Designing a minibinder against a hydroxyacylglutathione hydrolase C-terminal domain

The target is a hydroxyacylglutathione hydrolase C-terminal domain-containing protein from Enterobacteriaceae, possibly one domain of it: SGGCGRLFEGTPSQMYQSLMKINSLPDDTLICCAHEYTLAIIKFALSILPHDSFINEYYRKVKELRVKKQMTLPVILKNERKINLFLRTEDIDLINEINKETILQQPEARFAWLRSKKDTF

The starting design is an 89-residue minibinder: QPFLNVVFLAPSGIYRVRLNREDAARFVRIERLSPPDGDADPEAAFGPIAEVSSVDSLPDEPFDRVFPPEEAAEARRQLIEIARRILRQ

Folding the sequences together gives this model.
Amino acid sequence: SGGCGRLFEGTPSQMYQSLMKINSLPDDTLICCAHEYTLAIIKFALSILPHDSFINEYYRKVKELRVKKQMTLPVILKNERKINLFLRTEDIDLINEINKETILQQPEARFAWLRSKKDTF
Amino acid sequence: QPFLNVVFLAPSGIYRVRLNREDAARFVRIERLSPPDGDADPEAAFGPIAEVSSVDSLPDEPFDRVFPPEEAAEARRQLIEIARRILRQ
């Protein structure tokens, strides 16, 4: 959860389209992934949006759950949309942050930018 | 909504499983969303999970048809746990 994963095959465009299909599902959709991904993905999100209040609060909650050996998965999609930057490519806060480096007019291009950043994170 | 969606973000791809909220075993449909999402995306359905005590009897075959061998068992296990929670409500 919290990212696009390191999924096999497919272009950035194909990955983007797949994530947009997920984004179209109901709020209560459950997102399952490998348990160890959650904390790493949140850290990446904060490296891009360090002042995002929801992500910071969620990070604190996940750290507490990990210490108490409690489950951090599944995540409901309503929350996943707020913490997973790959689902926020049309969000003004993310767009503004990207604009500090480059102007990318299309959400798919912003997705590719995120993928590139994550690959070197 | 009569269906609960469960999305698996796995090394091999992204998968969606749809569960009937009132009878989790009755309308289980598994499909692969990525990659690729073309005409060849496999779908599988299997019969009802009659009761919580029988959830272990979910057939392997639909999972084996959609997920690669190394991921099918874990996906099945997680779905059983989710289904058990739904049936206890």

The site on the target comprises a strand (Leu30 to Cys32), a helix face (Ser18, Lys21, Ile22) and loops, including Cys4 to Leu7 and the stretch around Leu25 and Asp28. The binder's first strand pairs with the target strand through backbone hydrogen bonds. All structures and effects on binding here are computed estimates that no experiment has tested. Each variant is compared with the template, the best design so far, and substitutions always refer to the binder.

1. What happens when the first strand takes L9D and A10V? Prediction: affinity is expected to rise. Leu9 lay against target Ile31 and Cys33. Asp9 keeps the backbone bond to target Cys32 but hydrogen-bonds to the backbone of target Arg6 and Leu7, and Val10 adds a backbone bond to Arg6. A short carboxylate suits a loop's exposed amides, and valine favors strands, so either may contribute. This variant becomes the template.

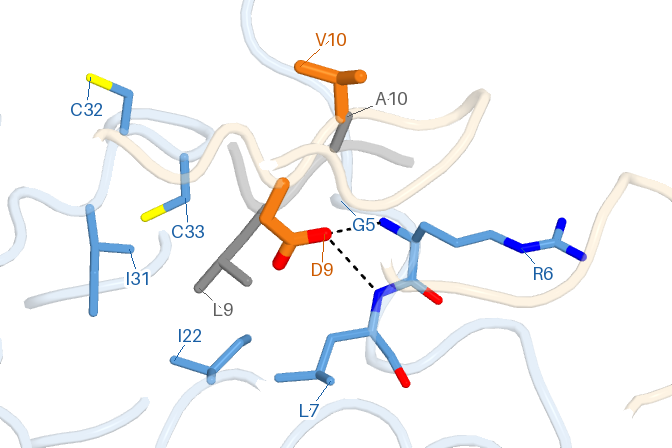
L9D and A10V near target Arg6, Leu7 and Cys32, with old side chains gray, new ones orange and target residues blue. In every panel, a dashed line is a polar contact in that particular model; the text counts only contacts that most of the models share.

2. What about I14K in the second strand, with R85F in the second helix? Prediction: the modelled interaction gets much weaker. Ile14 rested on target Arg6 and Leu7, whereas Lys14 meets target Leu19 and Ile22, probably poor company for a charge. The binder shifts, Asp9 loses its bonds to the loop, and Phe85 gives up a faint contact with target Pro74. The template stays.

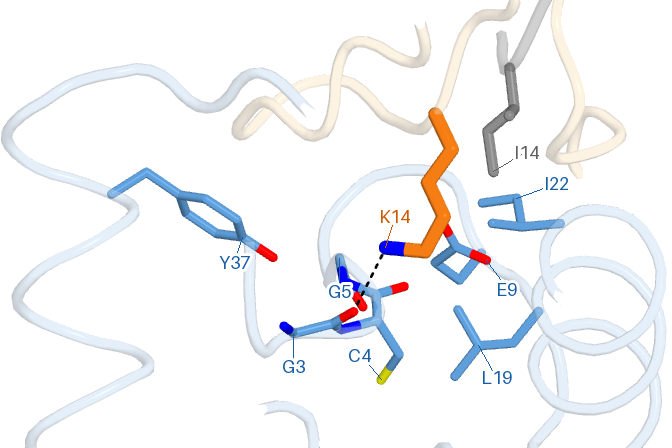
I14K with target Gly5, Leu19 and Ile22.

3. How do two prolines, I14P and Q78P, fare? Prediction: they are expected to reduce affinity sharply. Pro14 touches target Leu7 but no longer Arg6, and binder Val10 loses its bond to Arg6. Position 78 only grazes target Cys32 before and after. Proline lacks a backbone NH, so it could disturb both the strand and the helix. Neither is kept.

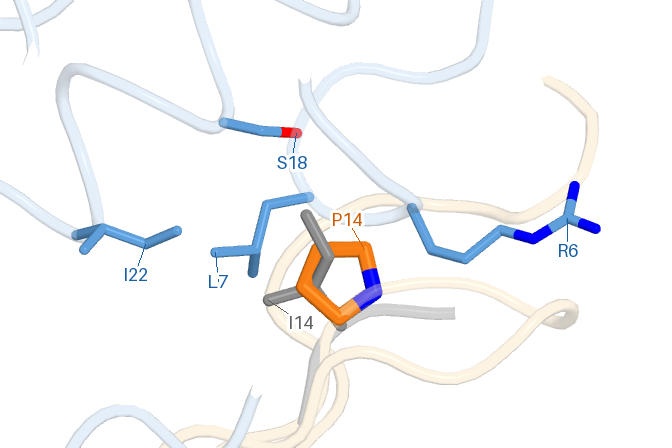
I14P beside target Arg6, Leu7 and Ile22.

4. Suppose two binder loops receive P11M and F46M? Prediction: modelled binding weakens greatly. Met11 makes a backbone bond to target Arg6, which Pro11 only skimmed, but binder Asp9 loses target Gly5 and Leu7, and binder Phe8 leaves target Cys32. Position 46 has no lasting target contact either way. Proline's rigidity may have held the neighboring strand in place, and the template retains it.

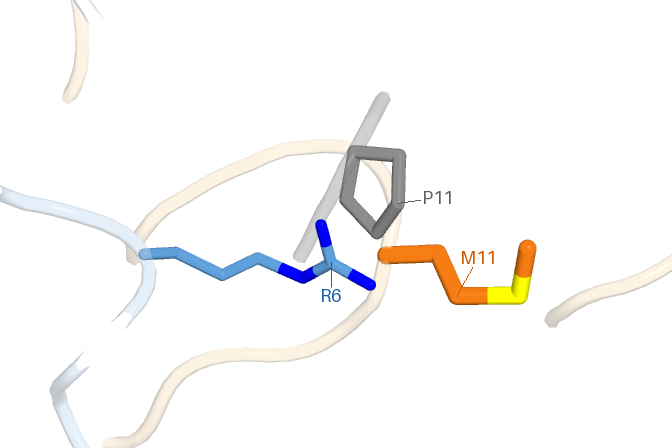
P11M near target Arg6, with the old binder overlaid on the new pose.

5. What follows from N5R in the first strand, with F46I? Prediction: affinity is expected to stay about the same. Arg5 keeps the contacts of Asn5 with target Thr29 and Leu30, reaches Pro26 and forms a salt bridge with Asp28. Binder Arg21 loses its own bridge to Asp28, so one ion pair seems simply to replace another. Ile46 stays off the target, and the template is unchanged.

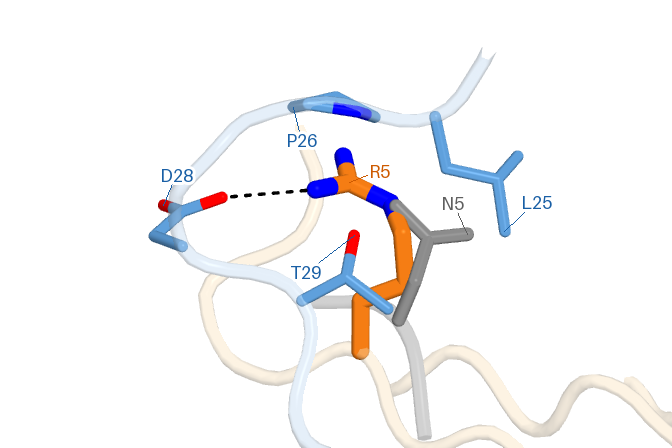
N5R among target Pro26, Asp28 and Thr29.

6. And G13P with R21N, both in the second strand? Prediction: a large loss of affinity is expected. Pro13 loses glycine's light touch on target Arg6, and the short, neutral Asn21 cannot bridge to target Asp28. The binder repositions, breaking the bonds of Asp9 and Val10 to target Leu7 and Arg6. Since the previous variant lost the Arg21 bridge without a net cost, proline is the likelier cause. Both are dropped.

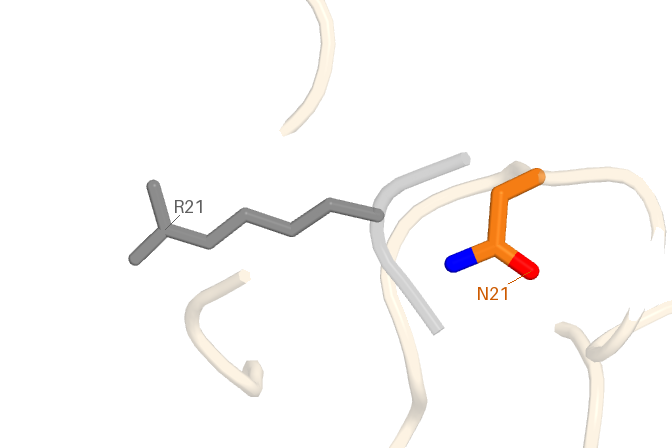
R21N, with the old binder overlaid on the new pose and no target residue close enough to draw.

7. What do two tryptophans, D9W and G38W, do? Prediction: the modelled interaction holds roughly level. Trp9 gives up the hydrogen bonds to the target loop and lies against target Leu7, Leu19 and Ile22, while Trp38, in a binder loop, newly reaches target Gln14. Binder Val10 and Ile14 lose their loop contacts. Added nonpolar burial plausibly offsets these losses, and the template stands.

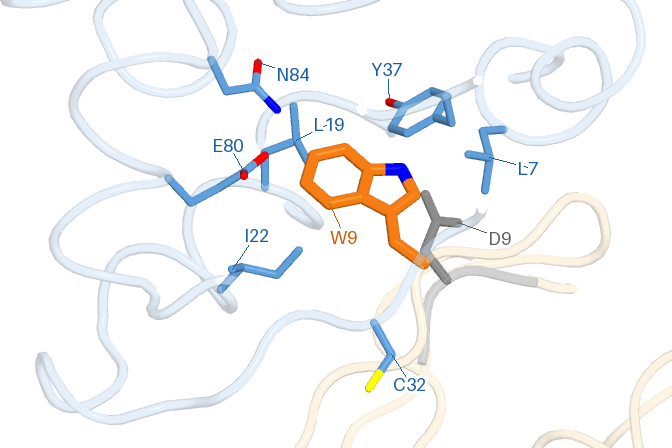
D9W with target Leu7, Leu19, Ile22 and Cys32.

8. How does the binder respond to R16Y and S34A, in its second and third strands? Prediction: the modelled interaction gets stronger. Tyr16 lies on target Leu25 as arginine did, and an aromatic ring may suit that nonpolar side chain better. Ala34 brushes target Ser18 but no longer Arg6. Target Asp28 exchanges its bridge with binder Arg21 for a hydrogen bond from binder Asn5. The two substitutions cannot be credited separately, and both enter the template.

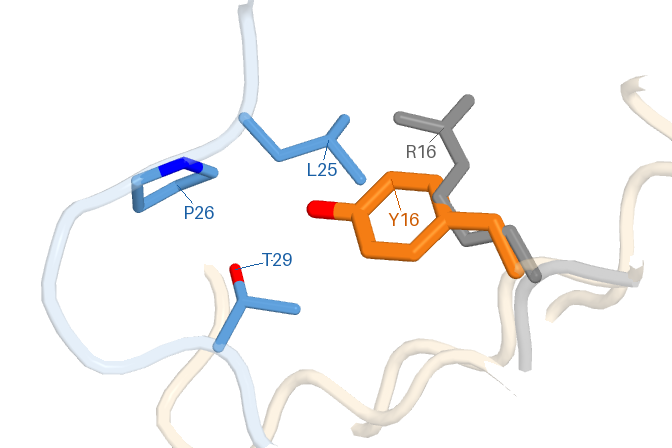
R16Y beside target Leu25, Pro26 and Thr29.

9. What comes of D9E together with Q78L? Prediction: this pair is expected to reduce affinity. Glu9 gains a salt bridge with target Arg6 but loses the bonds to target Leu7 and Cys32, and binder Val10 lets go of Arg6. Leu78 drifts from Cys32. The extra methylene may put the carboxylate out of register with the loop, so Asp9 remains in the template.

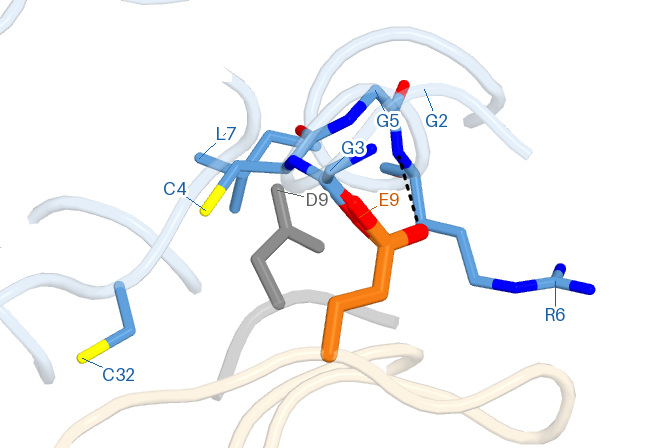
D9E with target Cys4, Arg6, Leu7 and Cys32.

10. What if the binder's helices carry P62L and A83L? Prediction: computed binding becomes far weaker. Neither position has a stable target contact before or after, yet the binder moves, separating Asn5 from target Asp28 and Ile14 from target Ile22. Direct contacts do not explain this, although the leucines might alter the binder's own packing. The template stays.

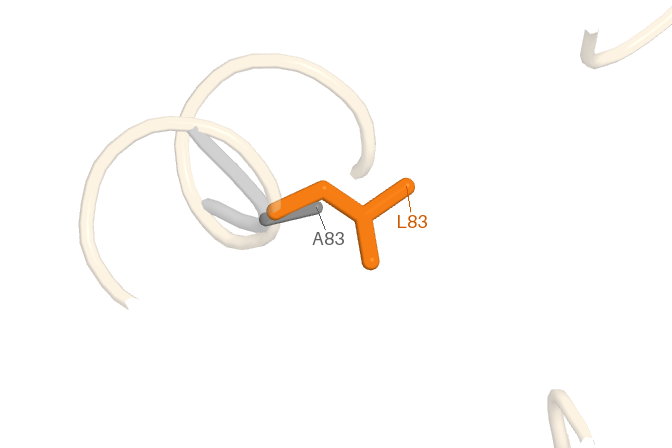
A83L, with no target residue near enough to be drawn.

11. Where do N5K and V10W lead? Prediction: expected affinity falls. Lys5 replaces the hydrogen bond to target Asp28 with a salt bridge and also touches Pro26. Trp10 keeps valine's backbone bond to target Arg6, but its large ring finds no new partner. The contacts offer no clear reason for the decline, and neither substitution is adopted.

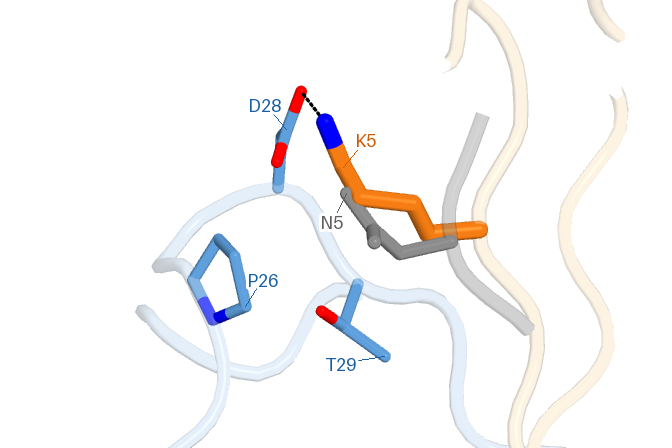
N5K next to target Pro26, Asp28 and Thr29.

12. How about V10T with I14M? Prediction: the modelled interaction is much weaker. Thr10 loses the backbone bond to target Arg6. Met14 still touches target Leu7 and Ile22 but also releases Arg6, and binder Asn5 loses target Asp28. A polar residue at 10 and a flexible, unbranched one at 14 may support the loop less well. Val10 and Ile14 stay.

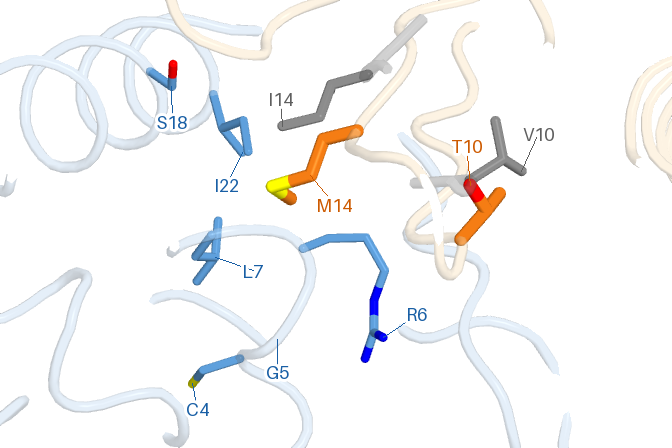
V10T and I14M near target Arg6, Leu7 and Ile22.

13. What is the effect of S12L and G13A, where a loop enters the second strand? Prediction: affinity is expected to drop steeply. Ser12 and Gly13 each touched target Arg6 lightly, but the variant cannot be placed reliably on the target, so its contacts are unknown. The turn may need a backbone shape that glycine adopts most easily, which would also fit G13P. The template is retained.

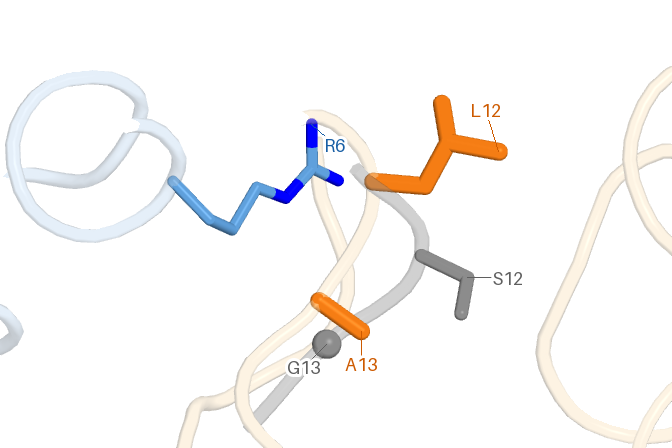
S12L and G13A with target Arg6.

14. What about S12T paired with A34F? Prediction: modelled binding weakens. Thr12 slips away from target Arg6, while Phe34 spreads over target Arg6, Leu7, Gly10 and Ser18, far more than alanine reached. However, binder Asp9 loses Gly5 and Leu7, and binder Val10 loses Arg6. The ring may crowd the loop away from those partners. Neither is carried forward.

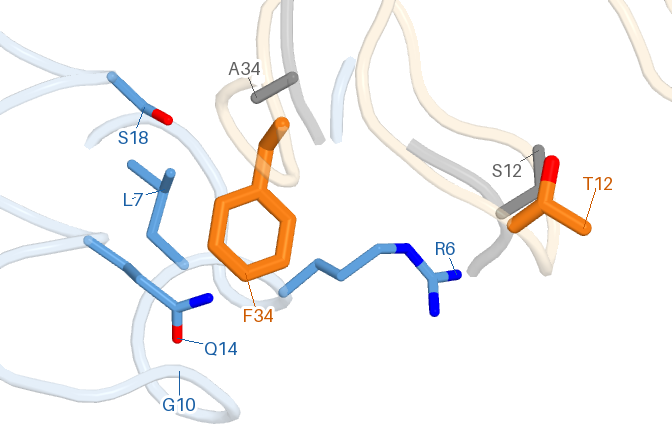
A34F and S12T among target Arg6, Leu7, Gly10 and Ser18.

15. What happens with N5T and D9E? Prediction: a large reduction in affinity is expected. Thr5 keeps target Thr29 and Leu30 but loses the hydrogen bond to Asp28, which pairs with binder Arg21 again. Glu9 holds target Cys32 and touches Cys4, yet makes no bonds to Arg6 or Leu7. Polar contacts thus go at both ends of the strand, probably compounding the loss. The template stays.

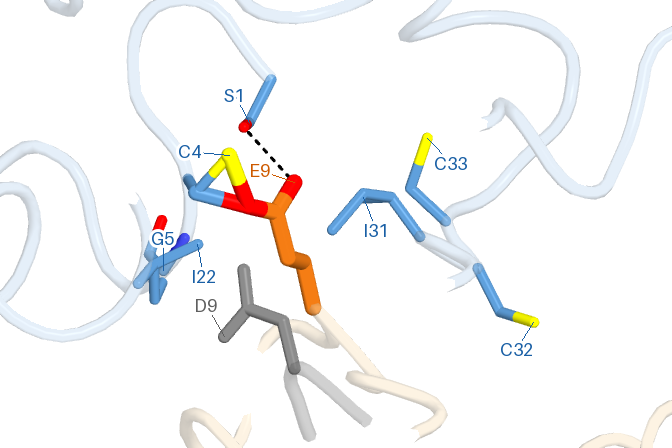
D9E near target Cys4, Gly5 and Cys32.

16. How does N5A fare alongside L33F in the third strand? Prediction: the modelled interaction gets far weaker. Ala5 has no side-chain group to bond with target Asp28. Phe33 leans on target Lys21 in place of the backbone hydrogen bond from Leu33, and binder Ile14 leaves target Ile22. Renewed pairing of binder Arg21 with Asp28 apparently does not compensate. Both are set aside.

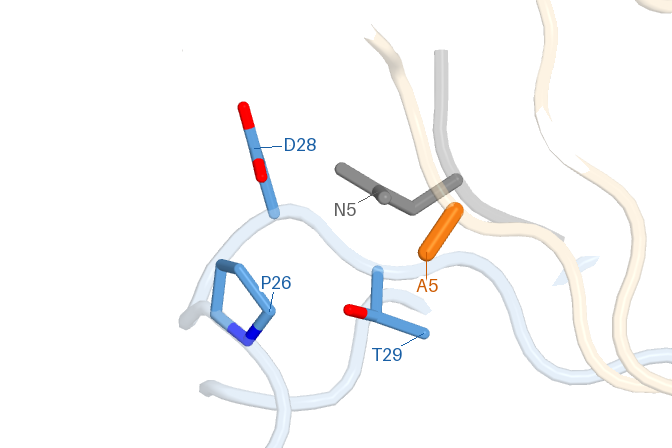
N5A beside target Pro26, Asp28 and Thr29.

The best design is variant 8, which carries L9D, A10V, R16Y and S34A. It is predicted to bind much more strongly than the starting design, with a confidently modelled interface: QPFLNVVFDVPSGIYYVRLNREDAARFVRIERLAPPDGDADPEAAFGPIAEVSSVDSLPDEPFDRVFPPEEAAEARRQLIEIARRILRQ

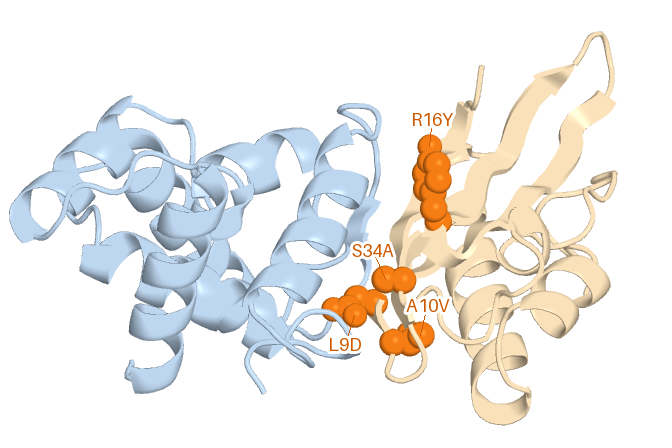
The whole final complex, with the target pale blue, the binder pale orange and side chains that differ from the start as orange spheres.

What does this target want? Because substitutions came in pairs, preferences at single positions are inferences. The predictions favor a binder strand that pairs through positions 5, 7 and 9 with target Leu30 and Cys32, then holds the Gly5 to Leu7 loop. That calls for a short carboxylate at 9 and valine at 10, although tryptophan at 9, with Trp38, offers a comparable nonpolar alternative. Position 5 favors asparagine, which bonds to target Asp28, with arginine tolerated.

Around that strand, the predictions favor branched, nonpolar Ile14 against target Arg6, Leu7 and Ile22, aromatic Tyr16 on target Leu25, Leu33 beside target Lys21, a small residue at 34 and an intact Pro11, Ser12, Gly13 turn. They argue against glutamate at 9, threonine or alanine at 5, replacing Ile14, new prolines in strands or helices, and leucines at 62 and 83 together. Extra bulk or a new salt bridge is no assurance of stronger predicted binding, especially when it costs hydrogen bonds to the target's loop.